# Mutating an antibody Fv against Cas2

The target is the bacterial CRISPR-associated endoribonuclease Cas2: MAADERLYFVAYDISSPKRWRRVFKTMHGYGEHVQLSVFQCRLSRMRYVELVTLLDDLINHKEDHIVLVDVGLADHVEPKVESLGKHIYTPVKREPVIV

The starting Fv, with its heavy chain (HC) and light chain (LC) each numbered sequentially: VH: EVQLQESGPSLVKPSQTLSLTCSVTGDSDTNTQWSWIRKFPGNKLEYMGYIIGFGLIVYHPSLKSRISITRDTSKNQYYLQLNSVTTEDTATYYCARGLGEYWGQGTSVTVSS VL: DIVLTQSPATLSVTPGDSVSLSCRASQSVNYYLHWYQQKSHESPRLLIKYADESLSGIPSRFSGSGSGTDFTLSINSVETEDFGMYFCQQRGTLPYTFGGGTKLEIK

Predicted starting complex, target first:
Amino acid sequence: MAADERLYFVAYDISSPKRWRRVFKTMHGYGEHVQLSVFQCRLSRMRYVELVTLLDDLINHKEDHIVLVDVGLADHVEPKVESLGKHIYTPVKREPVIV
Amino acid sequence: EVQLQESGPSLVKPSQTLSLTCSVTGDSDTNTQWSWIRKFPGNKLEYMGYIIGFGLIVYHPSLKSRISITRDTSKNQYYLQLNSVTTEDTATYYCARGLGEYWGQGTSVTVSS
Amino acid sequence: DIVLTQSPATLSVTPGDSVSLSCRASQSVNYYLHWYQQKSHESPRLLIKYADESLSGIPSRFSGSGSGTDFTLSINSVETEDFGMYFCQQRGTLPYTFGGGTKLEIK
Repeated sequence: MAADERLYFVAYDISSPKRWRRVFKTMHGYGEHVQLSVFQCRLSRMRYVELVTLLDDLINHKEDHIVLVDVGLADHVEPKVESLGKHIYTPVKREPVIV
Repeated sequence: EVQLQESGPSLVKPSQTLSLTCSVTGDSDTNTQWSWIRKFPGNKLEYMGYIIGFGLIVYHPSLKSRISITRDTSKNQYYLQLNSVTTEDTATYYCARGLGEYWGQGTSVTVSS
Repeated sequence: DIVLTQSPATLSVTPGDSVSLSCRASQSVNYYLHWYQQKSHESPRLLIKYADESLSGIPSRFSGSGSGTDFTLSINSVETEDFGMYFCQQRGTLPYTFGGGTKLEIK
């Protein structure tokens, strides 16, 4: 299960404060906050499908926009992320190997 | 102003394939969720499956081996195919958009010899 | 699958009564719980979304409450047009499931 997980960056632009808060709360169940309206998520296929369908339910399809970027297998990919300013990006933790 | 209309046969024989069409008028937004739901005798509802805008399809696990949901976005139509039907598939079939802000009127399907 | 248990199965009331309909989930669905009304010979109609959010065009006598596993649909002063079936649906965990329904009927 963990070996099949993929890394996603999810960015959203939600025009309603109420819908924005619902999206934000939903994203905390699936990933880690990177910055305002951006999350990084380590998701199995099942969890990815759940997240997408929850977000699709929540948004106004005429006003809102969500982008999900599939980076690759979470245990094999190390995205190059540069941070400027107040917050330092913390990568999603890889599964530790204890030998 | 969005209208959904189910169409298809009202009587299907056991072991045959049930094929239904959902025709959508009044809104051309194809980047949303479209669902099939059925209501059995006795008022039990079952969420059969859905397709969302970029093409993700989700089926109820109990139907996965015999259900197909497809679409033709140029006709604004959504299709349900249910293979190998039995009398237990007798139900009223609905299509719906999103959370169910819009439902079709429903089509009654009887599976009988 | 998440089982939604609706109670009572049938509720017989006189117009003007206030009633509460229960929906209990076998595990938490957070606030992803929606209520539908279906009158005789009609399609279902969404009444309440996300446990407590009213929709435009739905009479204010309908309200929802709850979170997690226990949810309530309240109808303040039932009108004759309100008789029919009421269903809850969870959309928090796949597969999406419906409750068995509550029939609201005239006494």

Every structure and outcome here is a computed prediction, and none rests on a binding measurement.

## The acidic pair and the H61 loop

Q: What does HC Q33E + LC L94W, in CDR-H1 and CDR-L3, do to the starting design?

A: The mutant ranks lower, so the start remains the incumbent. HC Q33 hydrogen-bonds to the target's D56 and D57. Glutamate makes a backbone hydrogen bond to D56 but brings negative charge close to both aspartates. LC L94 rests against Cas2 E50, which tryptophan only grazes. Repulsion is a plausible cause, though either mutation could contribute.

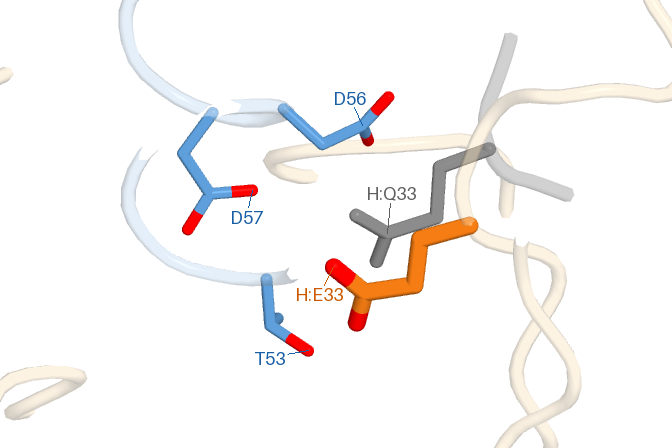
HC Q33E is shown with the old side chain in gray, the new one in orange, and target residues T53, D56 and D57 in blue. Only one of the repeated predictions is pictured each time, with dashes for its possible hydrogen bonds; the discussion ignores those that don't recur across predictions.

Q: How does HC N31D, in CDR-H1, fare?

A: It is predicted to impair binding and is dropped. HC N31 makes a backbone hydrogen bond to H61, in a target loop. With aspartate, the Fv cannot be placed reliably, so its contacts are unknown. The added charge may be unwelcome near an acidic surface, but that is conjecture.

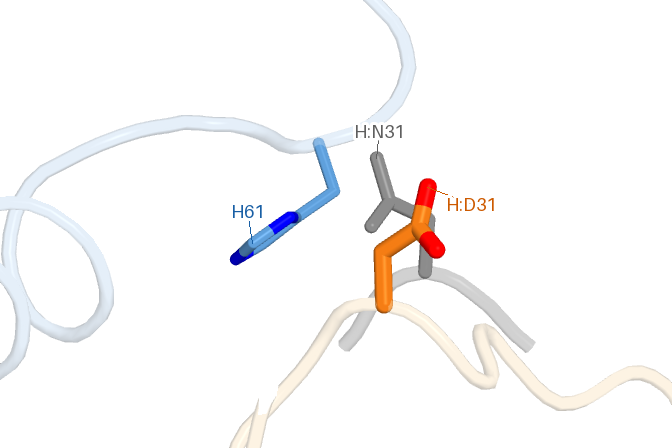
HC N31D is shown beside the target's H61.

## Aromatic contacts and the basic patch

Q: What happens when HC F54E + LC Y31S replaces aromatic residues in CDR-H2 and CDR-L1?

A: The mutant ranks far lower and is discarded. In the incumbent, HC F54 covers the target's V52, while LC Y31 lies along R22 and K25 and hydrogen-bonds to the R22 backbone. No dependable arrangement emerges for the mutant. Glutamate is a poor partner for valine, and serine offers little surface, so lost packing is a reasonable inference. The blame cannot be divided.

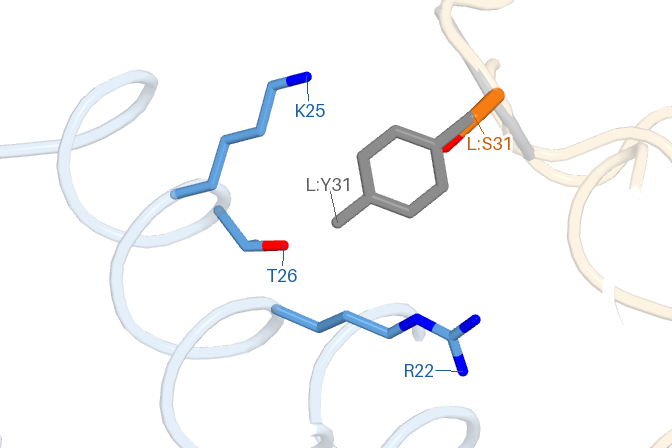
LC Y31S is laid onto the earlier design's pose, with target residues R22, K25 and T26.

Q: What about LC E53G, in CDR-L2?

A: This is a much poorer predicted binder, and the incumbent stays. LC E53 leans on the target's K18 and forms salt bridges with K18 and R22. Glycine removes the side chain, and the modelled complex becomes uncertain. Charge, reach or backbone flexibility could each matter.

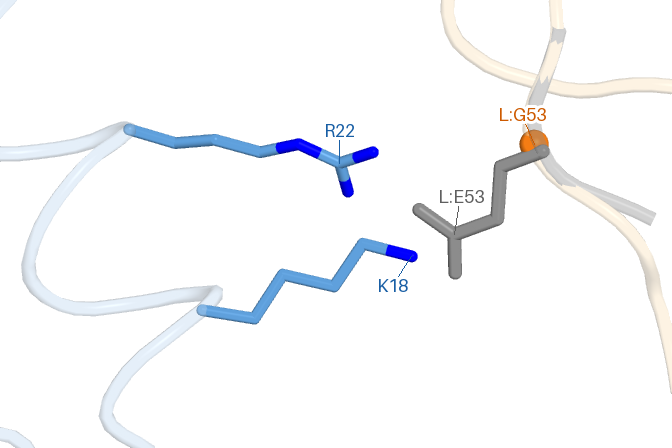
LC E53G is superimposed on the earlier design's pose, near target residues K18 and R22.

Q: Where does LC Y32N, in CDR-L1, rank?

A: About level with the incumbent, which is retained. LC Y32 hydrogen-bonds to the target's T26 and sits against L54. Asparagine loses that bond and only brushes L54. The contacts do not explain why this costs so little.

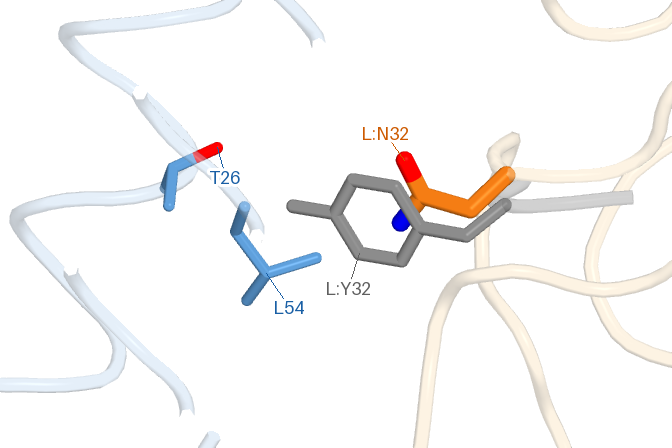
LC Y32N is shown with target residues T26 and L54.

## CDR-H1, CDR-L2 and CDR-H2

Q: Back in CDR-H1, what does HC N31T do?

A: It ranks lower and is set aside. Threonine hydrogen-bonds to the target's H61, where asparagine did so through a backbone contact. HC D27 gains a salt bridge with Cas2 K62, but HC Q33 loses its hydrogen bond to D56. Since neutral threonine and charged aspartate both fall short, asparagine may suit the shape of this loop.

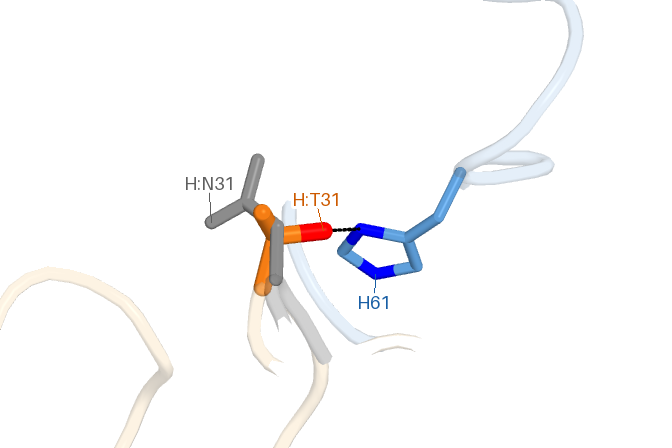
HC N31T is shown next to the target's H61.

Q: How does LC E53N, in CDR-L2, compare with the incumbent?

A: It ranks far lower, so the starting design stays. Asparagine is shorter than glutamate and uncharged, so it cannot form the salt bridges to the target's K18 and R22, and the mutant finds no reliable position on Cas2. Asparagine and glycine both fare badly, which suggests that this site needs charge, reach or both.

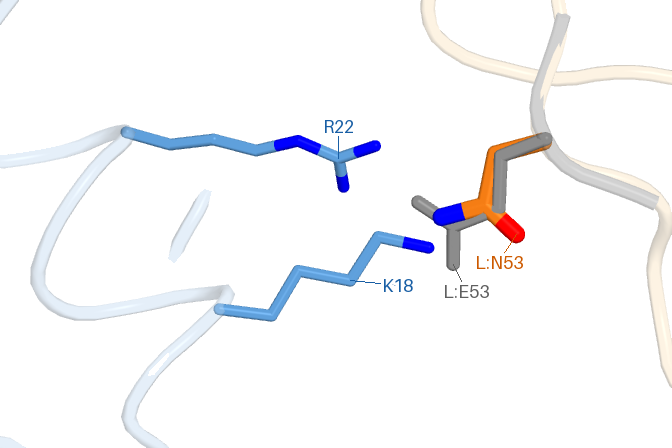
LC E53N is placed on the earlier design's pose, beside target residues K18 and R22.

Q: What follows from HC I52L, an exchange of isomers in CDR-H2?

A: The mutation is predicted to improve binding, and this mutant becomes the incumbent. Both side chains rest against the target's D56, so the differences lie elsewhere. LC Y31 gains a hydrogen bond to T26, and LC L94 a backbone one to E50. HC Q33 loses its bond to D56, and LC Y50 its bond to the L58 backbone. Moving the side-chain branch outward may let the whole Fv settle differently.

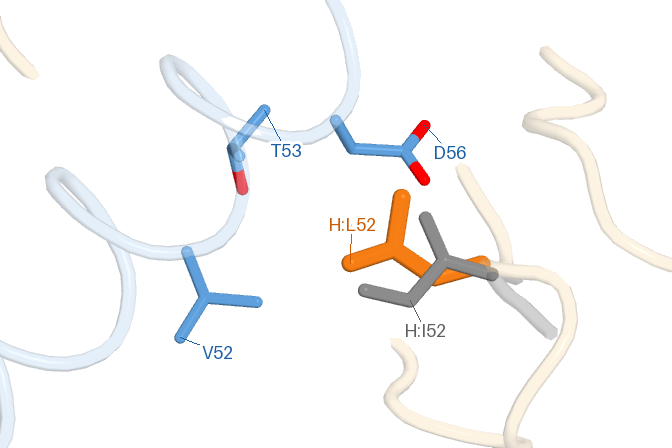
HC I52L is shown with target residues V52, T53 and D56.

Q: And HC F54Y, nearby in CDR-H2?

A: Predicted binding is essentially unchanged, and the HC I52L incumbent stays. Phenylalanine's packing against the target's V52 gives way to a hydrogen bond from tyrosine to Y48. The new polar contact seems to offset the old nonpolar one.

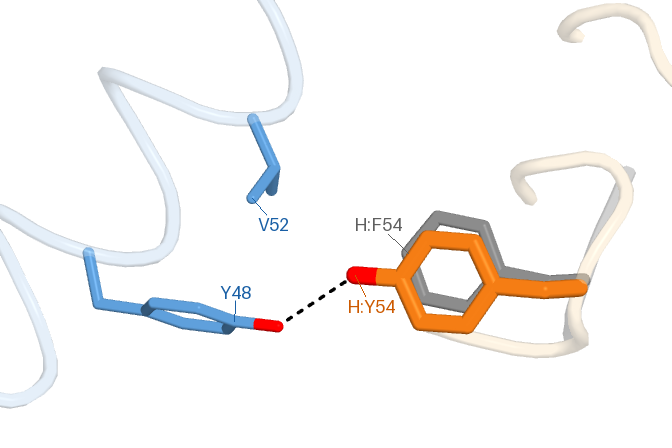
HC F54Y is shown with target residues Y48 and V52.

Q: What does LC E53Q do in CDR-L2?

A: The mutant is a poorer predicted binder and is not kept. Glutamine has glutamate's length without its charge, and the salt bridges to the target's K18 and R22 fade to glancing contact. LC Y31 also loses its hydrogen bond to T26. With glycine, asparagine and glutamine all ranking lower, the negative charge appears to matter. Glutamine's milder penalty may reflect its reach, although it is tested on a different incumbent.

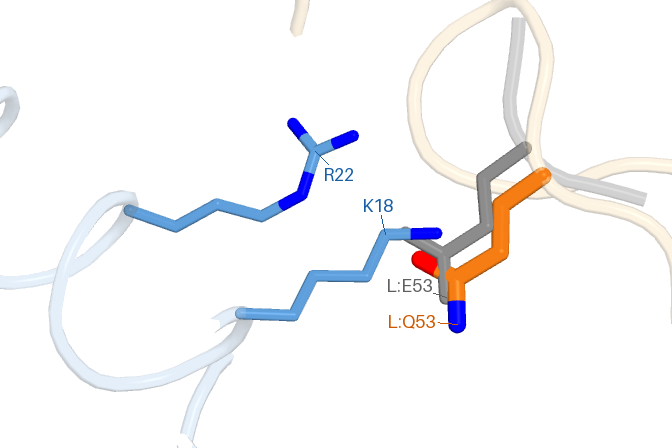
LC E53Q is shown facing target residues K18 and R22.

## Around T26, V49 and H61

Q: How does HC T32I + LC Y32D, in CDR-H1 and CDR-L1, compare?

A: It ranks far lower, leaving the incumbent in place. HC T32 lies against the target's H61, and LC Y32 engages T26 and L54. The mutant has no trustworthy docked structure. Asparagine is tolerated at LC 32, so losing the ring alone is an unlikely explanation. A charge beside L54 could be responsible, as could the bulkier isoleucine.

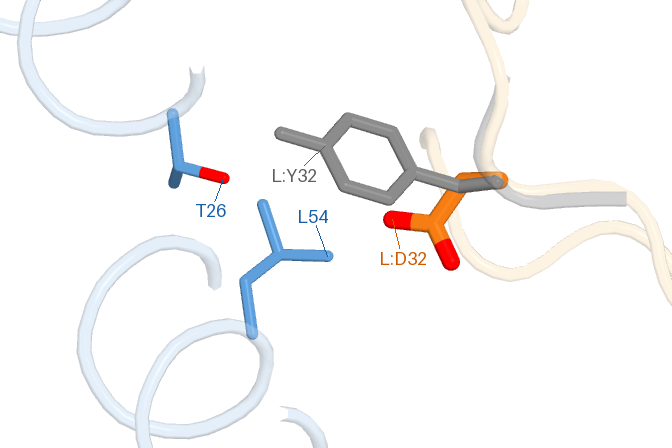
LC Y32D is overlaid on the earlier design's pose, with target residues T26 and L54.

Q: What is the effect of HC L56P, in CDR-H2?

A: Proline is predicted to impair binding and is rejected. Leucine nestles against the target's V49, whereas proline merely skims R45. HC T32 gains a hydrogen bond to D56, apparently too little to compensate. The likely costs are lost hydrophobic contact and a constrained backbone.

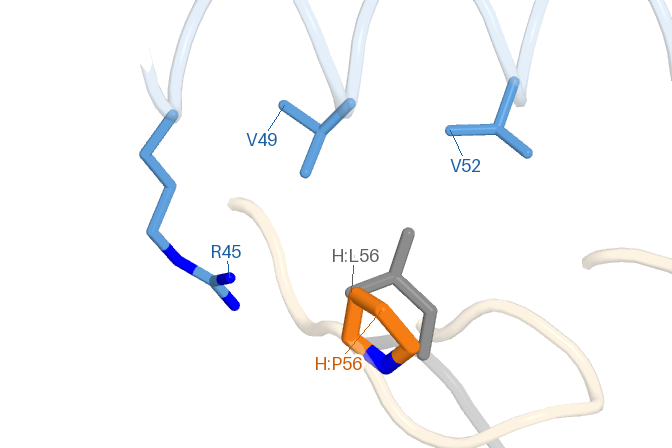
HC L56P is shown with target residues R45, V49 and V52.

Q: What happens when LC Y31F removes a hydroxyl from CDR-L1?

A: The mutant ranks higher and takes over as incumbent, carrying HC I52L with it. The ring still lies along the target's R22 and K25, whose long aliphatic stems suit a flat aromatic face, but the hydrogen bonds to T26 and the R22 backbone disappear. LC N30 gains a hydrogen bond to K25, LC Y50 regains its bond to the L58 backbone, and LC E53 shifts its packing from K18 to R22. The ring seems to be the useful part, and removing the hydroxyl may let its neighbours adjust.

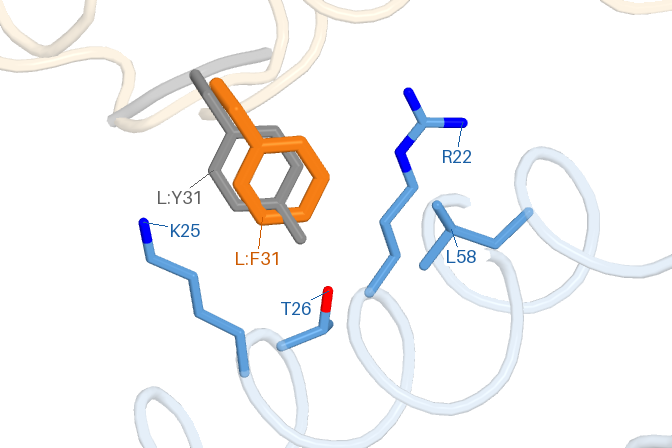
LC Y31F is shown among target residues R22, K25, T26 and L58.

Q: Where does HC T32N + HC Q33I, both in CDR-H1, land?

A: It ranks about the same, so the incumbent holds. HC T32 only lightly touches the target's D56 and H61, and asparagine makes no lasting contact. Isoleucine trades HC Q33's hydrogen bond to D57 for packing against D56. HC L99 gains contact with T53 and LC N30 with K25, while HC E101 comes unfavorably near D57. HC N31's bond to H61, LC Y50's bond to L58 and LC E53's packing against R22 are lost. These changes appear to cancel.

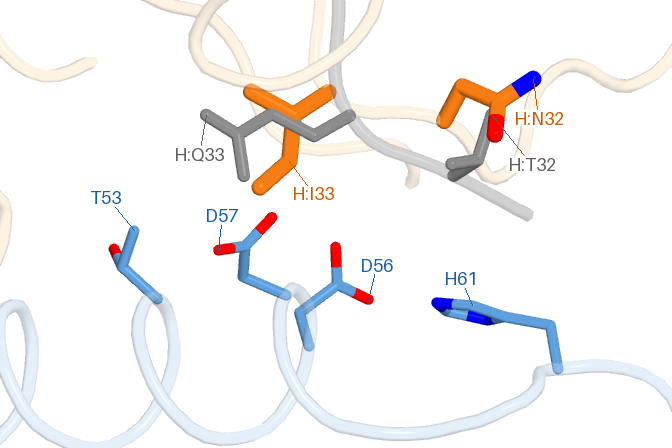
HC T32N + HC Q33I is shown with target residues T53, D56, D57 and H61.

## The light-chain loops

Q: What does LC Y32F do in CDR-L1?

A: It gives a poorer predicted binder and is dropped. Phenylalanine keeps the packing against the target's T26 and L54 and adds L58, but cannot hydrogen-bond to T26. HC L52 loses contact with V52, and LC Y50 its bond to the L58 backbone. Asparagine also loses the T26 bond, with no clear penalty on an earlier incumbent, so that bond alone is not the explanation. This site may prefer a neutral polar group.

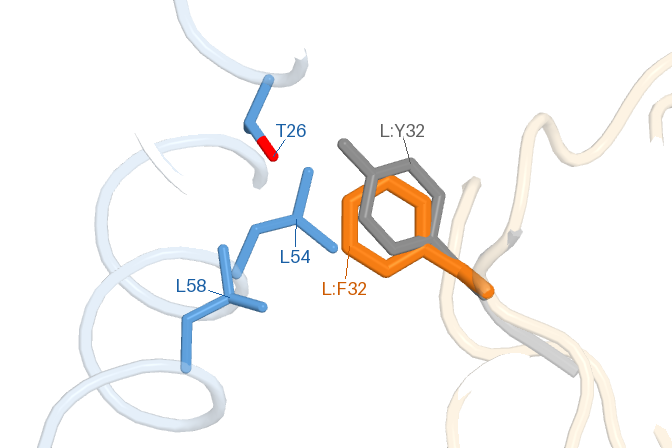
LC Y32F is shown with target residues T26, L54 and L58.

Q: How does LC A51V + LC Y96K, in CDR-L2 and CDR-L3, fare?

A: The pair is predicted to improve binding and joins HC I52L and LC Y31F in a new incumbent. Neither alanine nor valine at LC 51 holds a contact with Cas2, and lysine only grazes the target's T53, where tyrosine packed. HC Q33 recovers its hydrogen bond to D56. Meanwhile, LC Y50 loses its bond to the L58 backbone, LC D52 a salt bridge with R22, and LC E53 its packing against R22. These contacts do not readily explain the gain, and neither mutation can be credited alone.

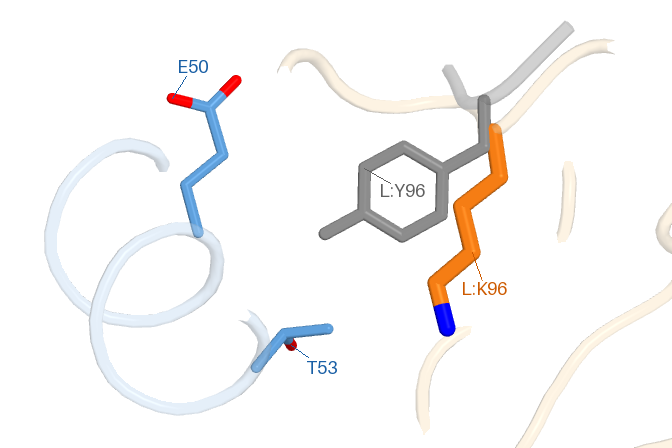
LC Y96K is shown near target residues E50 and T53.

## What Cas2 wants from a binder

The best design is HC I52L + LC Y31F + LC A51V + LC Y96K. It ranks far higher than the start, and its interface is predicted with confidence.

Its sequence: VH: EVQLQESGPSLVKPSQTLSLTCSVTGDSDTNTQWSWIRKFPGNKLEYMGYILGFGLIVYHPSLKSRISITRDTSKNQYYLQLNSVTTEDTATYYCARGLGEYWGQGTSVTVSS VL: DIVLTQSPATLSVTPGDSVSLSCRASQSVNFYLHWYQQKSHESPRLLIKYVDESLSGIPSRFSGSGSGTDFTLSINSVETEDFGMYFCQQRGTLPKTFGGGTKLEIK

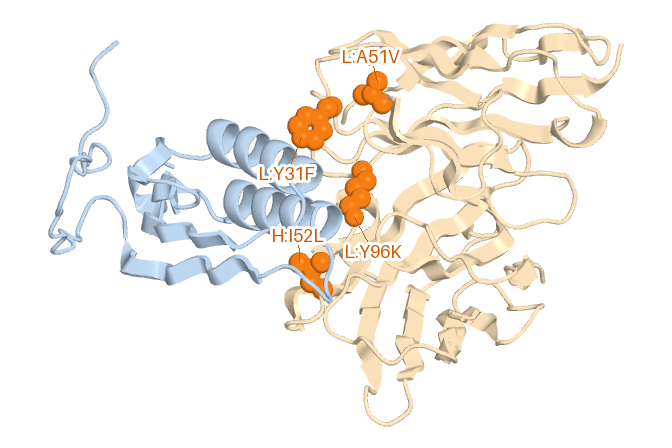
The whole final complex shows Cas2 in pale blue and the Fv in pale orange, with side chains that differ from the start as orange spheres.

At the target's basic patch, the predictions favor glutamate at LC 53 to pair with R22, and phenylalanine at LC 31 to lie along R22 and K25. Against T26 and L54, LC 32 does best as tyrosine or asparagine, both neutral and polar.

The target's V49 and V52 are met by hydrophobic side chains: leucine at HC 52 and HC 56, and a ring at HC 54, where tyrosine serves about equally. At D56 and D57, the modelled interface uses HC Q33 for hydrogen bonds and LC R91 for a salt bridge, and asparagine at HC 31 is preferred beside H61. LC R91, HC Y50 on T53, and LC Y50 on R22 and L58 all contribute contacts but remain untested. LC V51 and LC K96 are supported only as a pair.

The predictions argue against neutralizing LC E53, putting proline at HC 56 or placing phenylalanine at LC 32. Every mutant that introduces an acid, at HC 31, HC 33, HC 54 or LC 32, ranks lower, although only HC N31D is tested alone.